Side-chain swaps in a minibinder for a DUF1214 protein

A phenylalanine lies on a strand of this bacterial DUF1214 domain-containing protein, in a site made of aromatic rings and loops bearing charged residues. A 75-residue minibinder meets the site mainly with its second and third helices. All structures and binding outcomes here are computer predictions, not measurements.

Target sequence: MGFYGADYRRRAIIAMTGTGANLPKDSIYAPAFVDSGERLLTGAHDYLLHFNKGELPPVDAFWSITVYNERGYLAENPAHRYAISPHLDELNYNSDGSLDILIGTSVPSKIAASNWLPAPEGPFNLILRMYWPKDQVLNGAWLPPAILRI

Starting binder: NEEELKKKAEKAAQELKDLFSGYPDLAEKRKKEYLDLYEEHKDKMPKERLERILNPLIDEAKEIIRAIEAQKAAQ

This is the structural model for those sequences.
């Protein structure tokens, strides 16, 4: 389980105190420190985040995913890319409408660079930010997908 | 009024661009992001909520610059 399961709203609210967000209905932040096998996320491995068609973060405004190093700072990288989101990037969707995001230290050869979120070489965490989240985020009917080590 | 809201949004978007003056491609991308989100949502929510939704983009930009500066100082 990559993002914390049913408890993510409480943890997103705690994380929101550092970013200026007011209420869960305005924004929810969901941190992830582990992959689907409950192993710490680290740049020693590559990871896949897959959203099935219709299972993108359900928001009325926008969402993004950001990488932080173990010290809580955004990770510098040669691409100067700190986040991935539909409003920042021209993401390539699969033919079935699903979305794949690759997280890792190296430019991918098998997916478009637009779908690559650079990670630092050491331990890192992700934060999924959802702005104007729909009710299914607020009540827990929608949960972020697991982060798969590949 | 609508014209003053638009001028405020353009000023905020220019502020984002100016924060990234050492990184021109990122600066243009951040400015475009702000204006695109403003145009998409300006008629869909109250002004105050729109500001709460967009203000984090400015806060995030400052966080990015601070992180870049901290990494350079540690090297």
């Amino acid at each position: 389980m990559g993002f914390y399961g049913a408890d993510y709203r409480r943890r997103a609210i705690i994380a929101m105190t550092g970013t200026g967000a007011n209420l869960p209905k305005d924004s929810i932040y969901a941190p992830a420190f582990v992959d689907s096998g409950e192993r710490l996320l680290t740049g020693a491995h590559d990871y896949l985040l897959h959203f099935n068609k219709g299972e993108l973060p359900p928001v009325d405004a926008f969402w993004s995913i950001t990488v932080y190093n173990e010290r809580g700072y955004l990770a510098e990288n040669p691409a100067h890319r700190y986040a991935i989101s539909p409003h920042l990037d021209e993401l390539n969707y699969n033919s079935d409408g699903s979305l794949d995001i690759l997280i890792g230290t190296s430019v991918p050869s098998k997916i478009a660079a637009s779908n690559w979120l650079p990670a630092p070489e050491g331990p890192f965490n992700l934060i999924l930010r959802m702005y104007w989240p729909k009710d299914q985020v607020l009540n827990g009917a929608w949960l972020p997908p697991a982060i798969l080590r590949i | 009024n609508e014209e003053e809201l638009k001028k405020k949004a353009e000023k905020a978007a220019q502020e984002l661009k100016d924060l990234f003056s050492g990184y021109p491609d990122l600066a243009e991308k951040r400015k475009k992001e702000y204006l695109d989100l403003y145009e998409e949502h300006k008629d869909k929510m109250p002004k105050e909520r729109l500001e709460r939704i967009l203000n984090p983009l400015i806060d995030e930009a400052k966080e990015i610059i601070r992180a870049i500066e901290a990494q350079k100082a540690a090297q």

That phenylalanine is target F62, initially covered by binder L37, I53 and L57. Each variant is built on the parent sequence, the best binder up to that point.

Variant 1 is K44W+R52H. Binder K44, in a loop, grazes target W132, while R52 on helix 3 forms a salt bridge with target D26. With both swaps introduced, predicted affinity falls. No reliable pose emerges. Losing the charge pair may contribute, but the swaps cannot be separated.

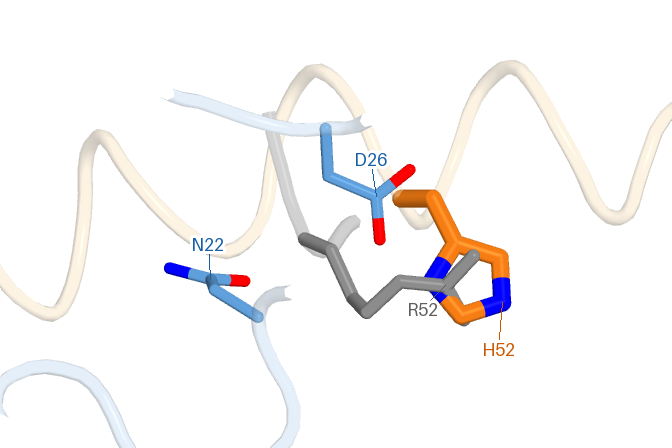
R52H is shown with the old side chain in gray, the new one in orange, and target N22 and D26 in blue. Dashes in these pictures mark polar contacts in a single prediction; some don't hold up in repeat predictions, and the text doesn't count them.

Variant 2, H41Y, changes a helix 2 histidine that rests against target A61 and hydrogen-bonds to its backbone. It is predicted to bind more poorly than the parent. Its placement is uncertain, though the longer tyrosine may be unable to reproduce that bond.

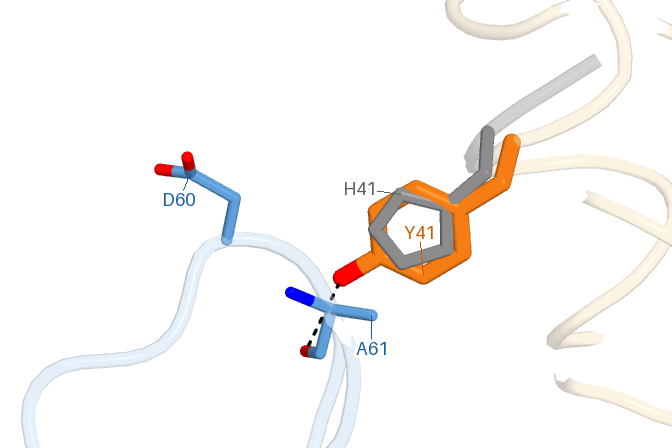
H41Y is shown beside target D60 and A61.

Variant 3, K44L+I64F, replaces the lysine near target W132 and a helix 3 isoleucine lying against target L74 and Y82. The pair reduces predicted binding. Phenylalanine could crowd that patch, but there is no dependable structure to confirm it.

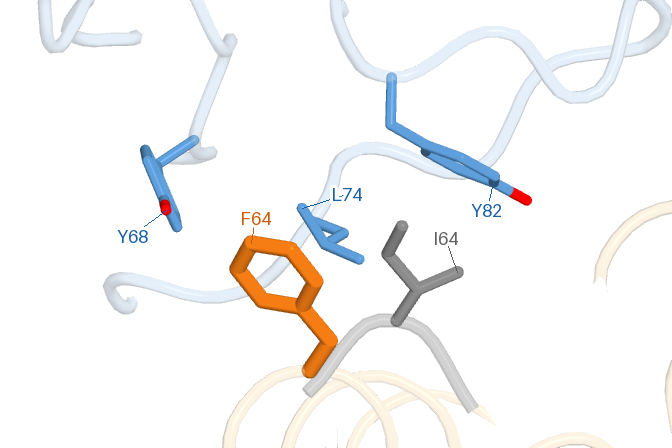
I64F is shown with target Y68, L74 and Y82.

Variant 4 is L37F+H41Y+P56H. On helix 2, L37 touches target F62 and H87, and H41 meets target A61; on helix 3, P56 touches target Y131. With these swaps, computed affinity drops and the pose is unresolved. H41Y is unfavorable alone, so the others cannot be judged.

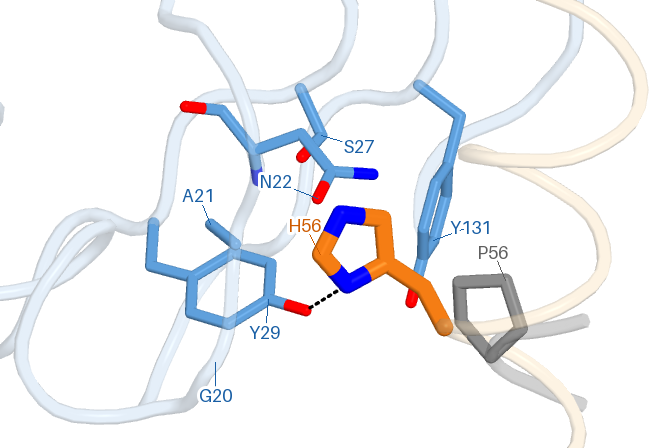
P56H is shown among target N22, S27, Y29 and Y131.

Variant 5, L26T, alters a helix 2 leucine that only brushes target H80. A poorer binder is predicted, with no settled pose. So marginal a contact explains little; threonine may instead support the helix less well.

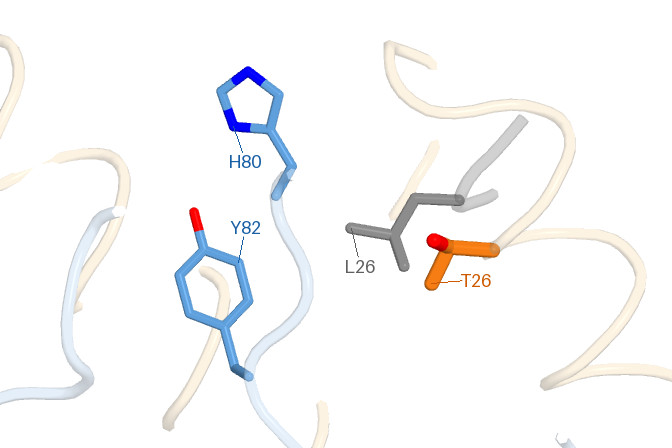
L26T is shown near target H80 and Y82.

Variant 6, E33Q+L37P+H41Y, changes helix 2 where E33 meets target L88, L37 meets target F62 and H87, and H41 meets target A61. The effect is to weaken modelled binding. No clear pose results. Proline probably disturbs the helix, although H41Y could suffice to explain the loss.

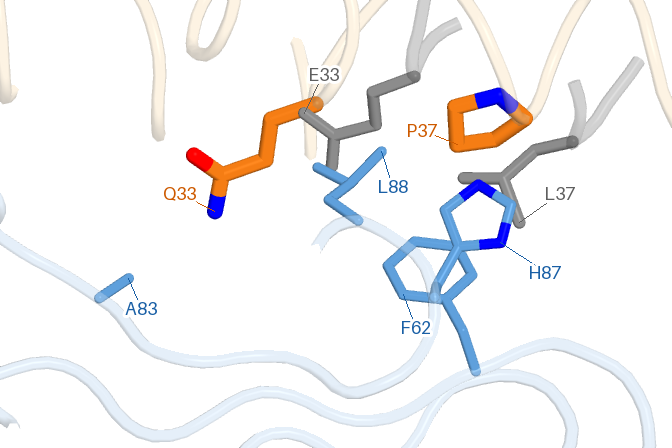
E33Q+L37P is shown with target F62, H87 and L88.

Variant 7 is R52K+I53Q. Binder R52 pairs with target D26, and its neighbor I53 sits among target F62, Y131 and W132. Predicted affinity declines, leaving the starting sequence as parent. The binder cannot be placed reliably, but a polar amide plausibly suits this aromatic cluster less well than isoleucine.

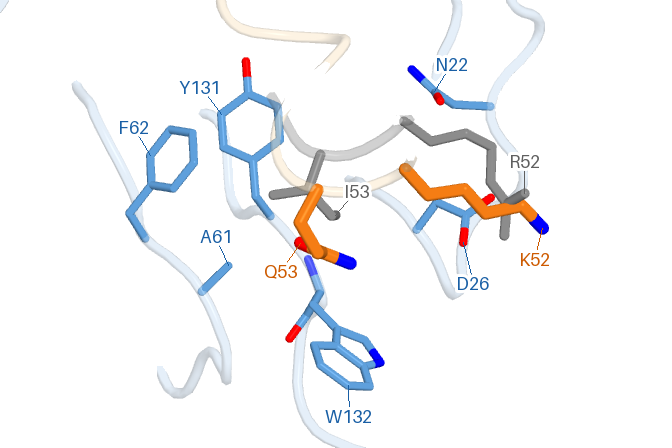
R52K+I53Q is shown with target D26, F62, Y131 and W132.

Variant 8 is R30Y+E33Y+A67V. On helix 2, R30 skims target L88 and E33 leans on it; on helix 3, A67 touches target L74. The prediction is a far better binder, which becomes the parent sequence. Both tyrosines contact target L88, with Y33 also reaching target S85 and H87. Binder V67 adds target E76, and binder E40 gains a hydrogen bond to target H87. Broader surface coverage probably helps, though no single swap can take the credit.

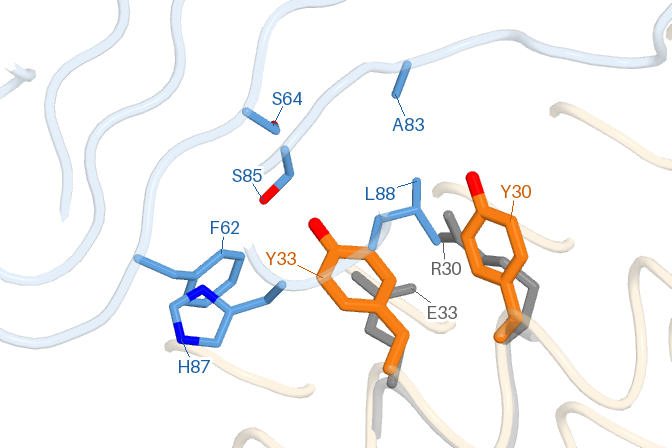
R30Y+E33Y is shown with target F62, S85, H87 and L88.

Variant 9 is K29E+Y30F+R52N. Binder K29, on helix 2, pairs with target D89 near target R81 and, like binder Y30, touches target L88. Binder R52 pairs with target D26. These swaps sharply reduce predicted binding and leave no trustworthy pose. Removing positive partners from both target aspartates is a likely cause.

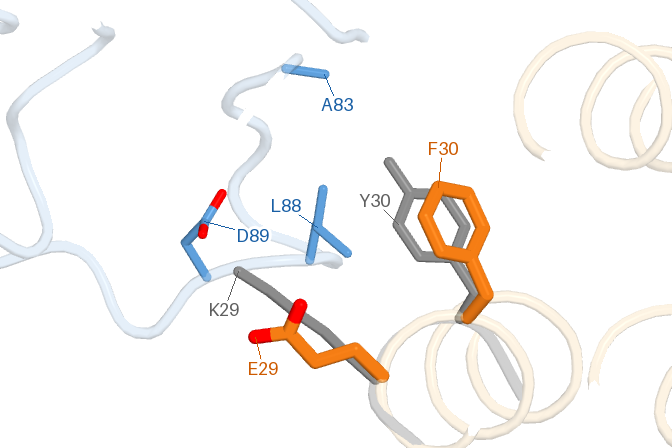
K29E+Y30F is laid onto the parent's pose beside target A83, L88 and D89.

Variant 10, L37F+P56H, replaces the leucine against target F62 and H87 and the proline against target Y131. With the pair introduced, computed affinity falls steeply. The complex is poorly defined; either ring may be too bulky for its place.

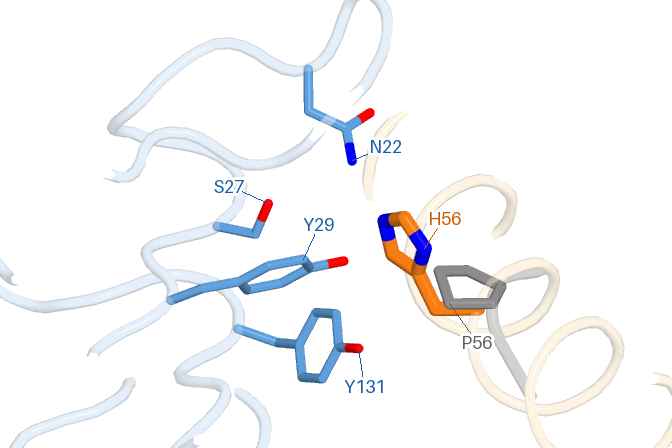
P56H is laid onto the parent's pose near target N22, S27, Y29 and Y131.

Variant 11, P56Q, changes only the proline against target Y131. It is expected to bind far more poorly than the parent. Glutamine still touches that tyrosine, reaches target N22 and hydrogen-bonds to target S27, but binder L57 loses target F62. The new polar contacts may not repay the disturbed hydrophobic packing.

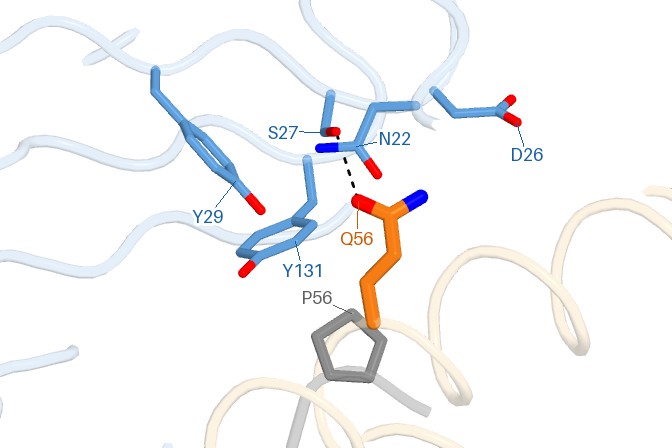
P56Q is shown with target N22, S27 and Y131.

Variant 12 is L37I+Q71E. Binder L37 lies against target F62 and H87, and Q71, late in helix 3, against target E76. The swaps boost predicted binding and are carried forward. Both positions keep their partners, while binder H41 loses its hydrogen bond to target A61. These contacts do not explain the gain.

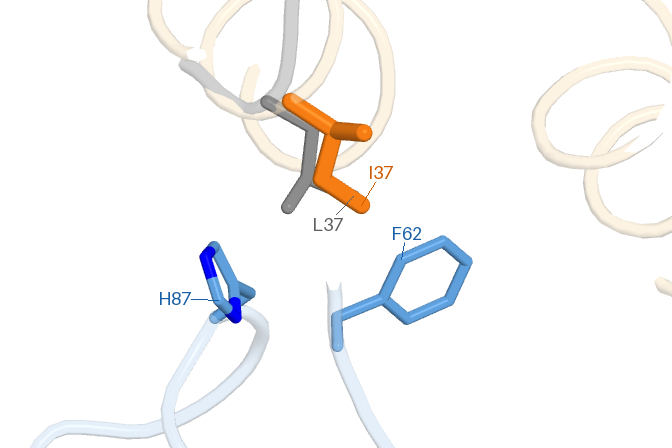
L37I is shown against target F62 and H87.

Variant 13 applies P56Q to the new parent, again replacing the proline at target Y131. Modelled affinity drops sharply. Glutamine hydrogen-bonds to target N22 and S27, and further bonds form elsewhere, yet binder E63 leaves target L74, and binder V67 and E71 leave target E76. Proline may seat helix 3 in a way that extra hydrogen bonds cannot replace.

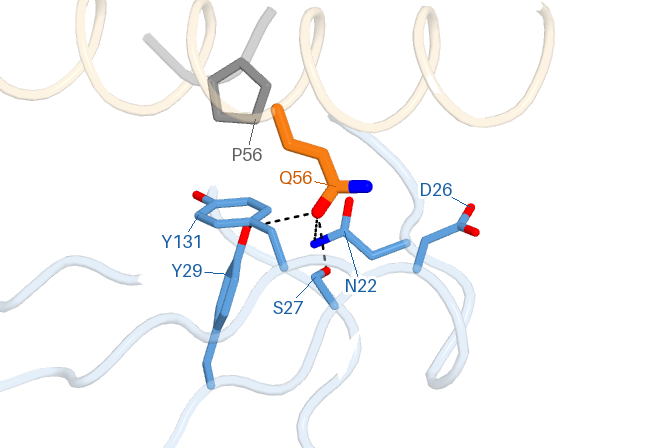
P56Q is shown among target N22, D26, S27, Y29 and Y131.

Variant 14 is I37Q+R49F+R52K. Binder I37 touches target F62 and H87. Both helix 3 arginines pair with target D26, and R49 also contacts target W132 and the backbone of target K25. A far poorer binder is predicted. The pose shifts: Q37 has no stable partner, F49 only grazes target D60, and K52 moves to target W132. Binder K29 also loses target D89. Lost salt bridges and packing probably share the blame.

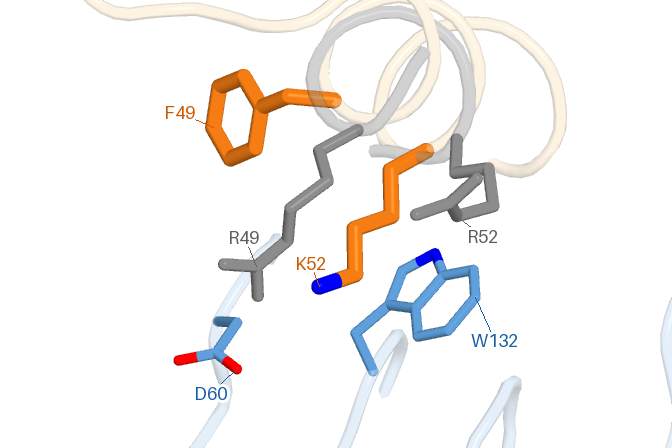
R49F+R52K is shown near target D60 and W132, with the parent laid onto the new pose.

Variant 15, Y33D, replaces the helix 2 tyrosine that now spans target F62, S85, H87 and L88. The swap greatly reduces computed binding, and no convincing pose remains. A short, charged aspartate presumably cannot cover this patch and is costly to bury.

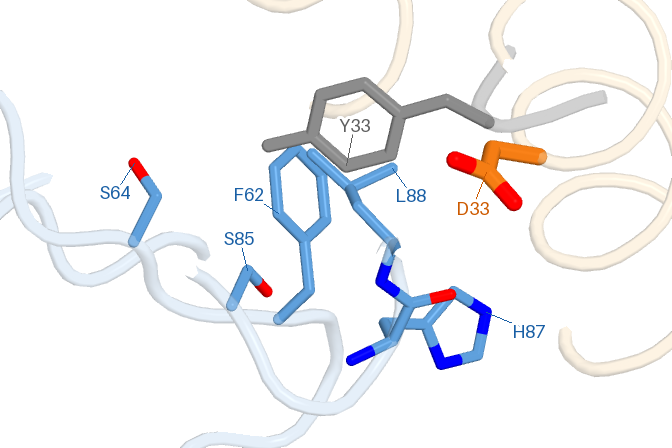
Y33D is shown with target F62, S85, H87 and L88.

Variant 16, I68L, changes a helix 3 residue touching target H80 and Y82. With leucine introduced, predicted affinity rises, making this the parent sequence. L68 keeps only target H80, while binder E63 regains a hydrogen bond to target Y68 seen in the starting design. Leucine's different branching may let the helix settle more favorably.

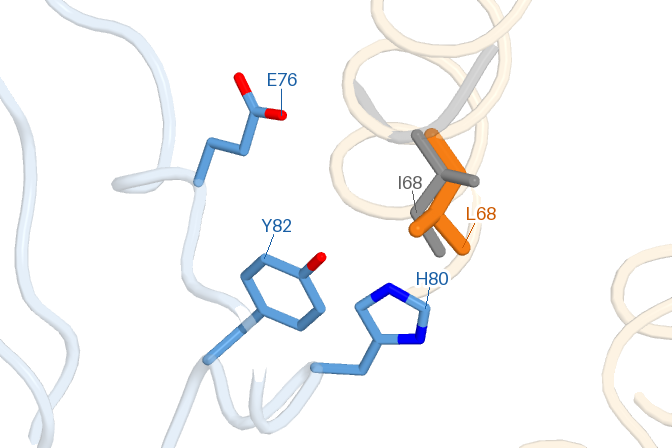
I68L is shown beside target E76, H80 and Y82.

Variant 17, H41F, replaces a histidine that now touches target A61 without a hydrogen bond. It is predicted to be on par with the parent and is not kept. Phenylalanine makes the same contact, so the earlier loss with tyrosine may reflect its hydroxyl or the different parent more than ring size.

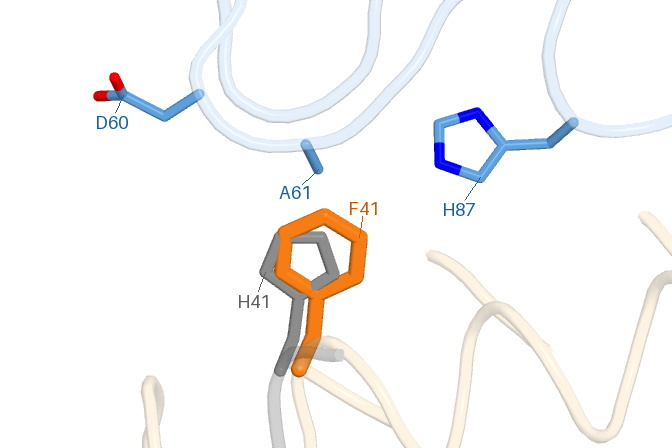
H41F is shown with target D60, A61 and H87.

Variant 18 is K29R+E71Q. Binder K29 touches target L88 and pairs with target D89, while binder E71 lies against the like-charged target E76. The swaps reduce predicted binding, so the parent stays. R29 keeps the salt bridge but loses target L88; Q71 keeps its contact without the repulsion, and binder H41 bonds to target A61 again. The lost packing may outweigh these gains, but neither swap is tested alone.

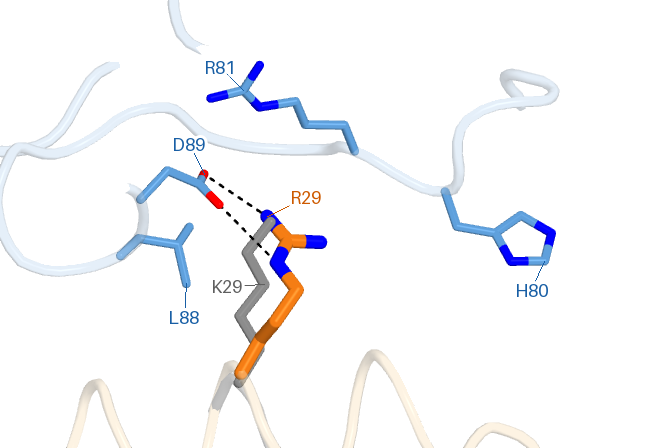
K29R is shown with target H80, R81, L88 and D89.

The best design is variant 16, which carries R30Y+E33Y+L37I+A67V+I68L+Q71E and is predicted, with a confident pose, to bind far better than the start.

Final binder: NEEELKKKAEKAAQELKDLFSGYPDLAEKYKKYYLDIYEEHKDKMPKERLERILNPLIDEAKEIIRVLEAEKAAQ

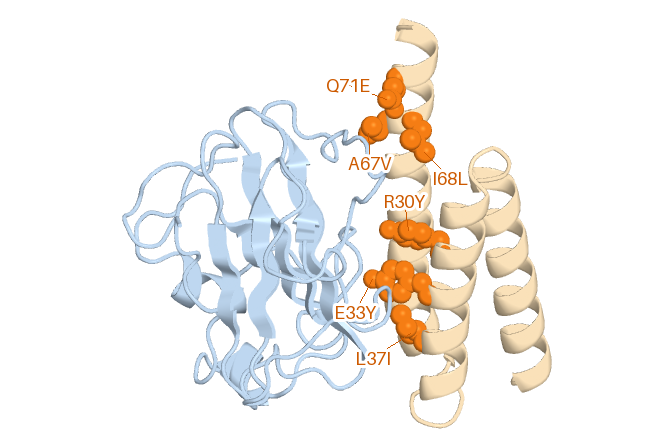
The final complex shows the target in pale blue and the binder in pale orange, with side chains changed from the start as orange spheres.

The predictions favor compact hydrophobic side chains over the target's aromatic center: binder I37, I53 and L57 on target F62, and binder P56 on target Y131. They favor a broad ring at binder position 33, with binder Y30 alongside on target L88. Further along helix 3, aliphatic I64, V67 and L68 suit the patch of target L74, H80 and Y82. Single swaps support binder Y33, P56 and L68 most directly, while position 41 accepts histidine or phenylalanine.

Around this packing, the predictions favor positive partners for the target's aspartates, with binder K29 at target D89 and binder R49 and R52 at target D26, although that evidence comes from combined swaps. They argue against removing those charges, putting small acidic or polar side chains in place of the central hydrophobic contacts, or trading close packing for additional hydrogen bonds.